A tyrosine on one of the helices of ribosomal subunit interface protein was the landmark of this binding site, its ring offering both a broad greasy surface and a polar tip. The binder was a minibinder of 93 residues.

Target sequence: MQVIVESKNLEVTKAIREFAEKQARKLSKLSGRITRIRLFLETIPKKRNDPHANTVTYEVEVPGKNVVITSKAVDMYEAIVAATNTAARRMRKQFEKKITKRRSKIEEE

Starting binder: MIRAILTLGGKEFEIILDDDEIAKKVQIDENHIMIIFFILDTITLLVTDKNLDIKAEFEIELSDEGAIFRHDFTMKFNGKKTPGQIEAQVINQ

The predicted pose of the binder on its target:
Amino acid sequence: MQVIVESKNLEVTKAIREFAEKQARKLSKLSGRITRIRLFLETIPKKRNDPHANTVTYEVEVPGKNVVITSKAVDMYEAIVAATNTAARRMRKQFEKKITKRRSKIEEE
Amino acid sequence: MIRAILTLGGKEFEIILDDDEIAKKVQIDENHIMIIFFILDTITLLVTDKNLDIKAEFEIELSDEGAIFRHDFTMKFNGKKTPGQIEAQVINQ
Repeated sequence: MQVIVESKNLEVTKAIREFAEKQARKLSKLSGRITRIRLFLETIPKKRNDPHANTVTYEVEVPGKNVVITSKAVDMYEAIVAATNTAARRMRKQFEKKITKRRSKIEEE
Repeated sequence: MIRAILTLGGKEFEIILDDDEIAKKVQIDENHIMIIFFILDTITLLVTDKNLDIKAEFEIELSDEGAIFRHDFTMKFNGKKTPGQIEAQVINQ
């Protein structure tokens, strides 16, 4: 599975890129059919606690189709997390993965 | 729900993440924030500065470690090497 992190401005640090890539790679646990994940990170320069200041777009590529989701948040780490969770939820619904199996492990412990 | 306790510089910071929450923040001091995330089966704890640079990062994979995780660490905190501890636990209802 290939992961590509892109950004439109210089405020996206190496730490943010590495965090984003690490979170995206966790999606491989949901489906082995994912071939590529591309993330687009964008920060709006003027921000004063703007809840839309940071945008993360996931493009998840599987054979035969692409899934695109977008999340926005007041900071980039929250945007990455929200986008990753939305992508995970979308993948479970579309591929009928047994997410219940993973949730059961959490609930049992 | 998930309970996380950060001990750093002799101070203790508690975050409780409810079942329907995916992220929560606590201000550690005027320059540092602790953030806890839950993604899939993994708890991630970050300590960042004002510029969102990561000063400490810990991951806990719940399916592999049971109910309690504890990790000792050292980080630069206001320019000084500071010992700390993170403890995280899945609390069943």

Every structure and outcome here came from computer prediction, and none was tested at the bench.

That tyrosine was Y77. With F19 and V81, it formed a hydrophobic patch on the target, flanked by the acids D75 and E78 and the lysines K22, K26 and K29. The starting binder laid a sheet against these helices, with F37, I39 and L46 on the patch. Each step made a few swaps in the reference, the best design so far, which at first was the starting binder.

## Step 1: I39M, T42I, L52G

Carrying I39M, T42I and L52G, the binder was predicted to attach less firmly. In the reference, I39 rested on the target's Q23 and V81, T42 grazed K26 and K29, and L52 held Y77 through packing and a backbone hydrogen bond. The variant had no reliable placement on the target. Glycine may have loosened the loop beside Y77, but the three swaps could not be separated.

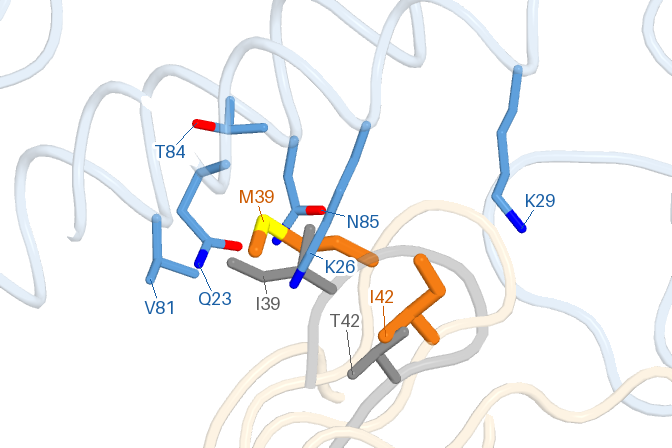
I39M and T42I near the target's Q23, K26, K29 and V81, with old side chains gray, new ones orange and target residues blue. Dashes in these pictures mark polar contacts in a single prediction; some don't hold up in repeat predictions, and the text doesn't count them.

## Step 2: D53H, E57Q

The D53H and E57Q variant was modelled as a weaker binder than the reference. Binder D53 had no lasting contact, while E57 formed a salt bridge with the target's K22. Glutamine keeps glutamate's shape but drops the charge that such a bridge needs. With the variant's position uncertain, the cause stayed open.

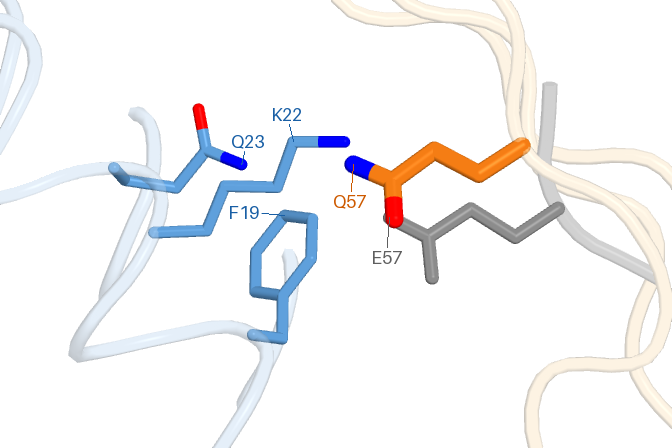
E57Q beside the target's F19, K22 and Q23.

## Step 3: K25A, I54F, E61Q

For the K25A, I54F and E61Q variant, predicted binding deteriorated. Binder K25 had paired with the target's D75, and E61 with its K29, while I54 only brushed A15 and Y77. No clear docking emerged. Removing charges at both ends of the interface may have hurt, as may the larger ring at 54.

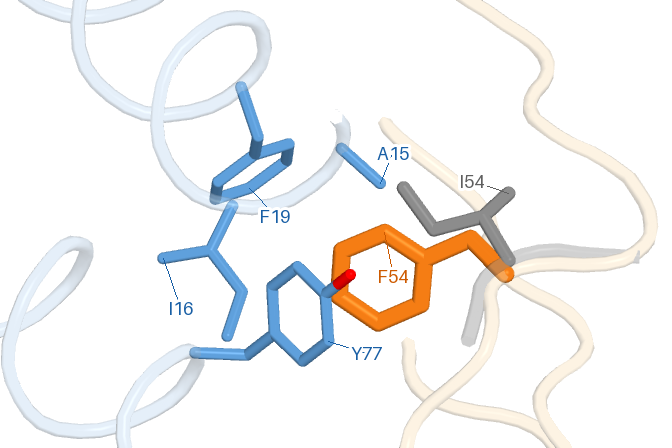
I54F, overlaid on the earlier design's pose, near the target's A15, I16, F19 and Y77.

## Step 4: K25I, D53E

Carrying K25I and D53E, the binder was impaired in computed binding relative to the reference. Isoleucine could not replace the salt bridge from binder K25 to the target's D75, and D53E merely lengthened an acid with no regular partner. The bridge may have mattered in this design, though the variant yielded no trustworthy complex to inspect.

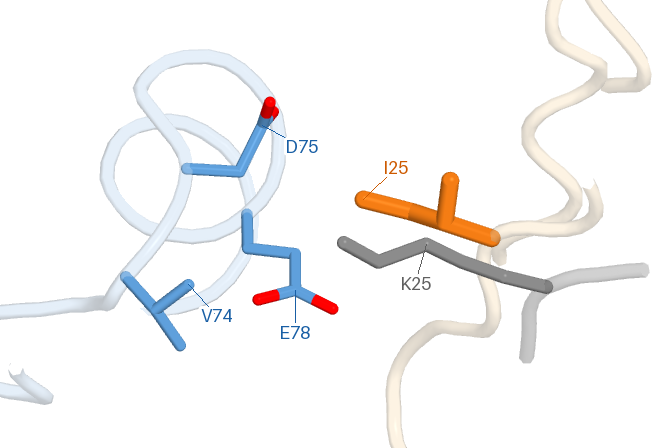
K25I facing the target's V74, D75 and E78.

## Step 5: I39F, D41G, T42V

With I39F, D41G and T42V, the binder was expected to hold the target less firmly, and it found no settled position. Of the three binder residues, only I39 had made substantial contact, against the target's Q23 and V81. A rigid ring may have been too bulky there, although the glycine could also have unsettled the neighboring loop.

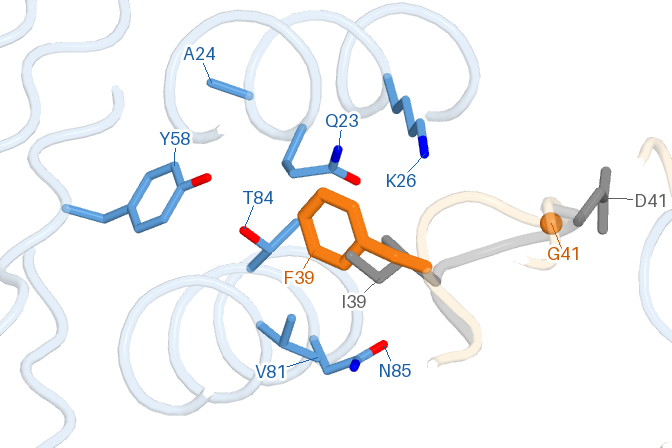
I39F and D41G, overlaid on the earlier design's pose, near the target's Q23, K26, V81 and T84.

## Step 6: F37W, S63Y

The F37W and S63Y variant came out weaker than the reference in the prediction. Binder F37 had sat among the target's F19, Y77 and V81, whereas S63 made no consistent contact. Tryptophan might have crowded an already occupied patch, but the placement was too uncertain to show it.

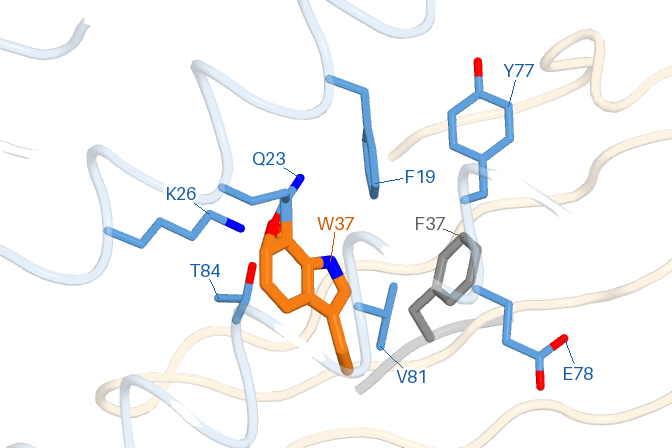
F37W among the target's F19, Y77, E78 and V81.

## Step 7: L40Y, D41Y

For the L40Y and D41Y variant, modelled binding declined. From a binder loop, L40 had nestled against the target's K26, L30 and A88, with D41 uninvolved. Leucine suits such a surface of small aliphatic groups and a lysine stem. Two adjacent tyrosines may have fitted it poorly, and no dependable arrangement was found.

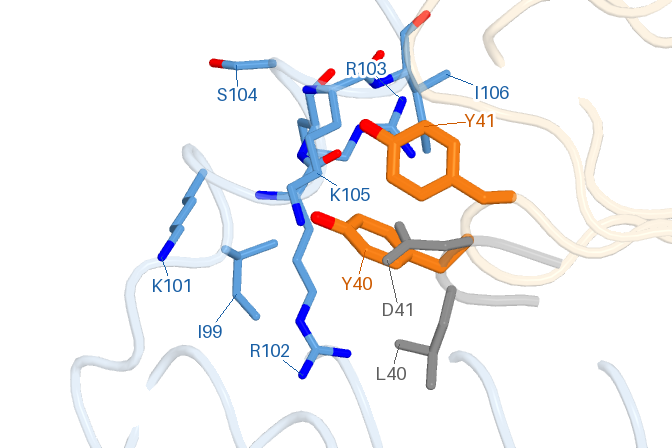
L40Y and D41Y, overlaid on the earlier design's pose, with the target's I99, R102, R103 and I106.

## Step 8: F37M, I39Q

Carrying F37M and I39Q, the binder fell behind the reference in predicted binding and could not be placed with confidence. Both original binder residues had leaned on the target's V81, with F37 also reaching F19 and Y77, and I39 reaching Q23. Their replacements were flexible chains, which generally cost more to fix in place.

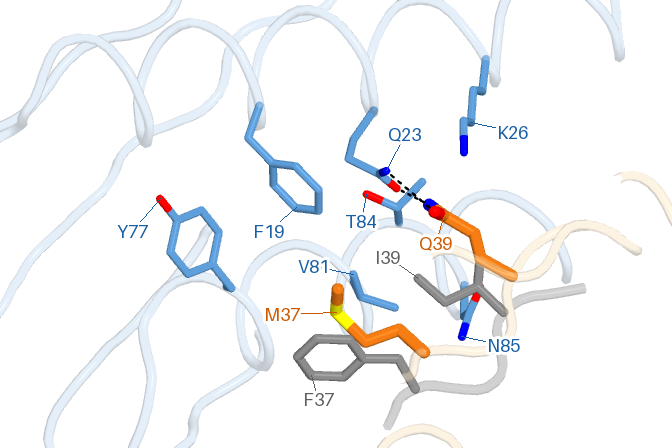
F37M and I39Q opposite the target's F19, Q23, Y77 and V81.

## Step 9: K25H, L40Y

With K25H and L40Y, the binder was predicted to attach less firmly, again without a well-defined complex. Histidine is short and mostly neutral, an unlikely substitute for binder K25 in its salt bridge to the target's D75. Tyrosine again replaced the leucine against K26, L30 and A88, but it was never tried alone. The starting binder remained the reference.

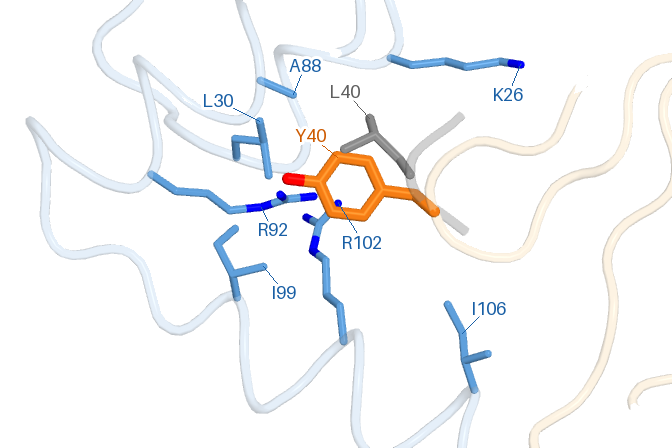
L40Y, overlaid on the earlier design's pose, near the target's K26, L30, A88 and R92.

## Step 10: I35R, F37L, L46Q

The I35R, F37L and L46Q variant was computed to be a far stronger binder, and it became the reference. Binder I35 had lacked a steady partner, but R35 formed a salt bridge with the target's D75 and lay against Y77. Arginine suits that pairing because its flat, charged end can meet an acid while resting on a ring.

The smaller L37 kept the target's F19 and V81 but left Y77, and Q46 kept Y77 but left F19. Binder L52 gained packing on the target's I16, while E57 lost its bridge to K22. The arginine was an appealing explanation, though the gain belonged to all three swaps together.

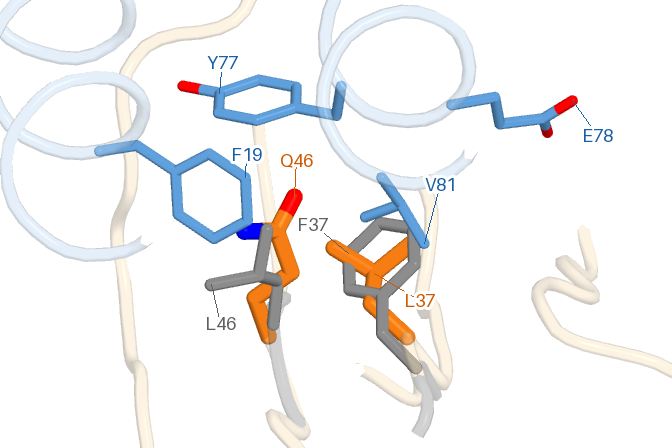
F37L and L46Q around the target's F19, Y77, E78 and V81.

## Step 11: A23E, L52A

For the A23E and L52A variant, predicted binding deteriorated sharply, leaving no credible docking. Binder A23 had sat against the target's E78, so glutamate there risked both crowding and repulsion. L52 had touched the target's I16 and made a backbone hydrogen bond to Y77. Alanine could still offer that bond, but much less packing.

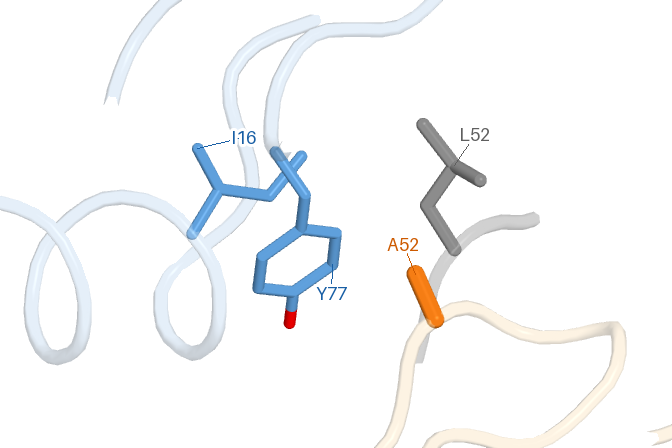
L52A beside the target's I16 and Y77.

## Step 12: R35K, E57Q

Carrying R35K and E57Q, the binder was impaired in modelled binding. K35 kept the salt bridge to the target's D75 but lost the packing on Y77. Binder L52 also shifted from the target's I16 to D75, K25 stopped packing on E78, and I54 came off A15. Since E57 had only skimmed the target in this reference, the result suggested that arginine supplied more than charge, although E57Q could have contributed.

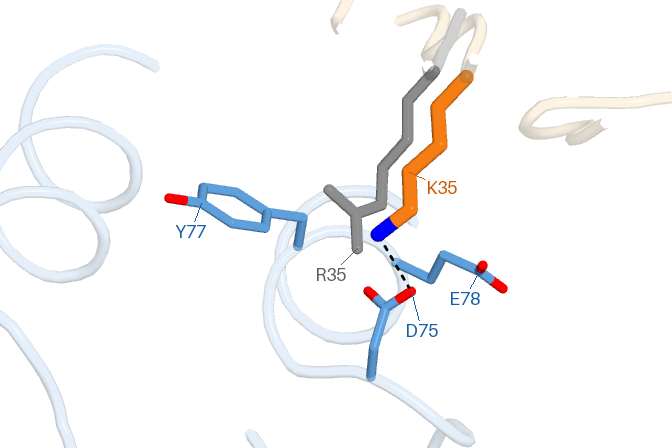
R35K next to the target's D75, Y77 and E78.

## Step 13: T42L, T48L

With T42L and T48L, the binder was expected to attach far less firmly. Binder T42 had just reached the target's K26, and T48 rested on Y77. Threonine is compact and favors strands, so two leucines may have disturbed the sheet or crowded the tyrosine. The variant had no convincing position from which to tell.

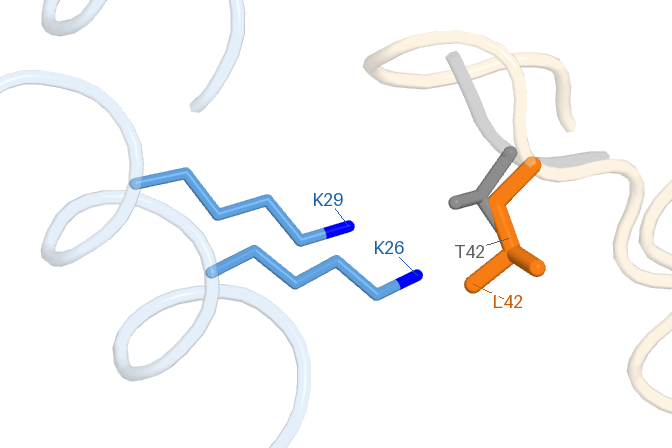
T42L, overlaid on the earlier design's pose, near the target's K26 and K29.

## Step 14: A23P, I39L

The A23P and I39L variant was predicted to be a much weaker binder. P23 still touched the target's E78, and L39 kept Q23, V81 and T84 while adding K26. Binder I22, however, lost its hold on the target's V81 and A82. Proline lacks the backbone NH used in strand pairing and may have displaced its neighbor, but the contacts alone hardly explained so large a drop.

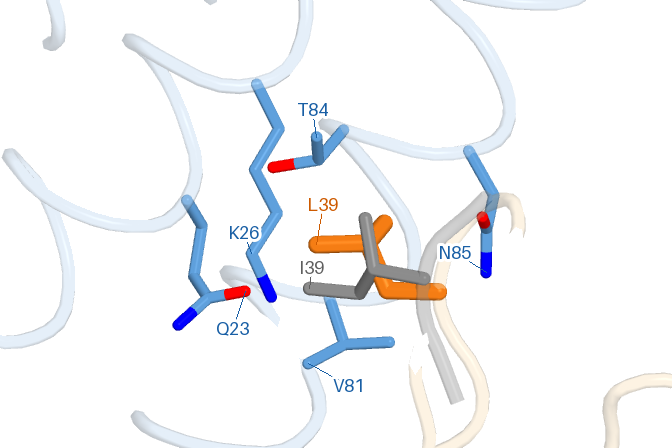
I39L against the target's Q23, K26, V81 and T84.

## Step 15: K25R, L52D

For the K25R and L52D variant, computed binding improved, and both swaps were carried forward. Binder K25 had bridged the target's D75 and E78, whereas R25 paired with E78 only. D52 preserved the packing on the target's I16 and the backbone hydrogen bond to Y77, and it packed on Y77 too. It also brought a negative charge close to D75, normally a liability. These contacts did not clearly account for the gain.

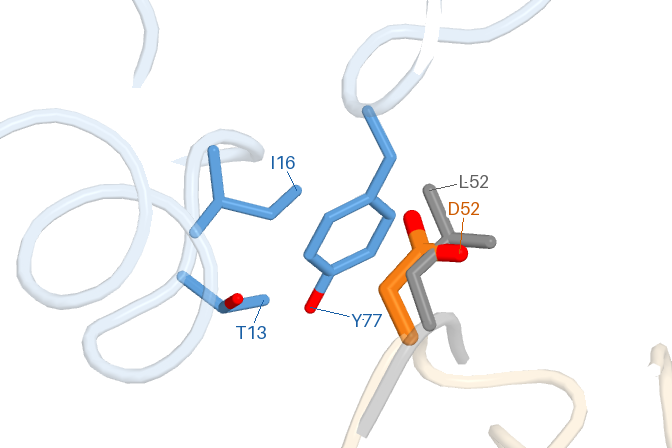
L52D beside the target's T13, I16 and Y77.

## Step 16: I39T, L45V

Carrying I39T and L45V, the binder was improved in predicted binding and became the reference. T39 gave up isoleucine's contact with the target's V81, kept Q23 and T84, reached K26 and added a hydrogen bond to Q23. Threonine retains the branching that suits a strand, and its hydroxyl probably matched these polar neighbors better.

Binder L37 also gained packing on the target's Y77 and E78, and R35 on D75. Position 45 stayed clear of the target, though valine could have helped by steadying the strand.

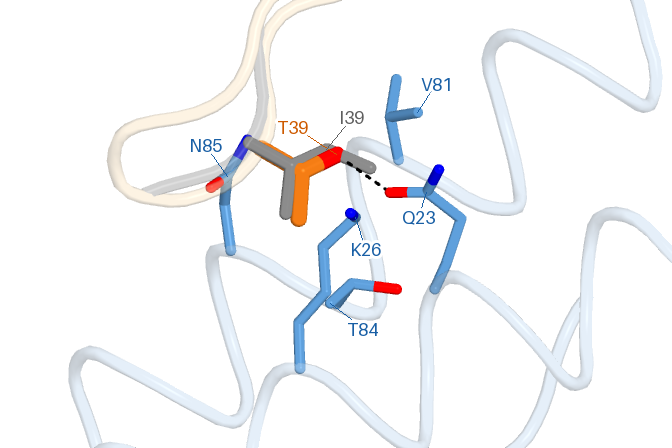
I39T among the target's Q23, K26, V81 and T84.

## Step 17: R25I, E57A

With R25I and E57A, the binder was predicted to attach about as firmly as the reference, which was retained. I25 traded the salt bridge with the target's E78 for packing on D75 and E78. A57 dropped the bridge to K22, which E57 had regained by then.

Binder D52 picked up hydrogen bonds to the target's T13 and Y77, while L37 left E78, T39 left K26 and T48 left Y77. Gains and losses may have balanced, and neither salt bridge appeared essential in this design.

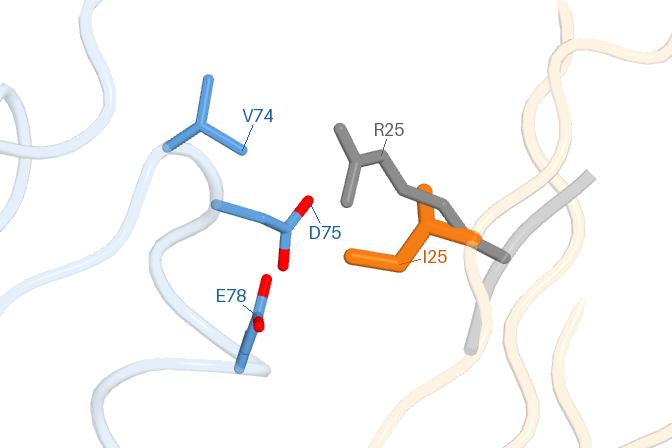
R25I facing the target's V74, D75 and E78.

## Step 18: L37A, D52I

The L37A and D52I variant was modelled as a far weaker binder. A37 still touched the target's Y77 and V81 but no longer F19 or E78. I52 packed on D75, losing I16 and Y77, including the backbone hydrogen bond. Binder L40 also lost a backbone hydrogen bond to the target's N85. New contacts, from binder I22 to N85 and R25 to D75, apparently could not offset an underfilled patch and a loop detached from the tyrosine.

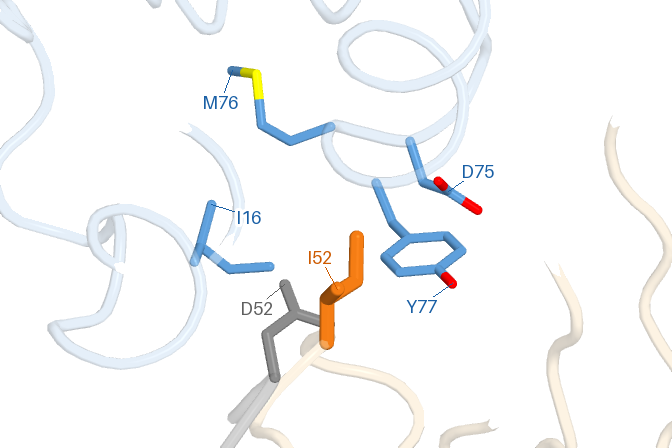
D52I near the target's I16, D75, M76 and Y77.

## What the target wants

The best design was the one from step 16, carrying K25R, I35R, F37L, I39T, L45V, L46Q and L52D. It had a confidently modelled interface and was predicted to bind far better than the start.

Final binder: MIRAILTLGGKEFEIILDDDEIAKRVQIDENHIMRILFTLDTITVQVTDKNDDIKAEFEIELSDEGAIFRHDFTMKFNGKKTPGQIEAQVINQ

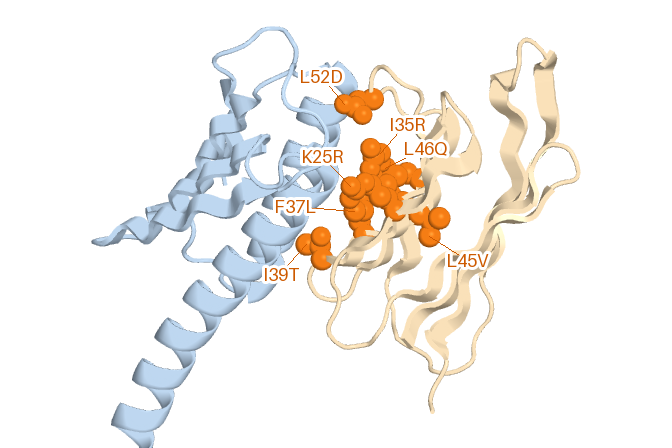
The final complex, with the target pale blue, the binder pale orange and side chains that differ from the start as orange spheres.

The predictions favored surrounding the target's Y77. Binder R35 lay on it while pairing with D75, Q46, T48 and I54 packed against it, and D52 held it through packing and a backbone hydrogen bond. Beside it, they favored a medium hydrophobic side chain, leucine, at binder position 37 to cover the target's F19 and V81. At 39 they favored a compact hydrogen-bonding threonine facing Q23. Binder L40 covered the target's K26, L30 and A88, with the backbones of F38 and L40 bonded to N85.

Around the rim, the favored design matched charges, setting binder R25 against the target's E78 and binder D41, E57, E59 and E61 against its lysines. The charges at 25 and 57 looked negotiable.

Because swaps always came in groups, the warnings were tentative. The predictions disfavored designs with lysine at binder position 35, tryptophan, methionine or alanine at 37, longer side chains at 39, tyrosine at 40, or leucines at 42 and 48. They also went against glycine, alanine or isoleucine at 52, and against glutamate or proline in place of the small A23 that faced the target's E78.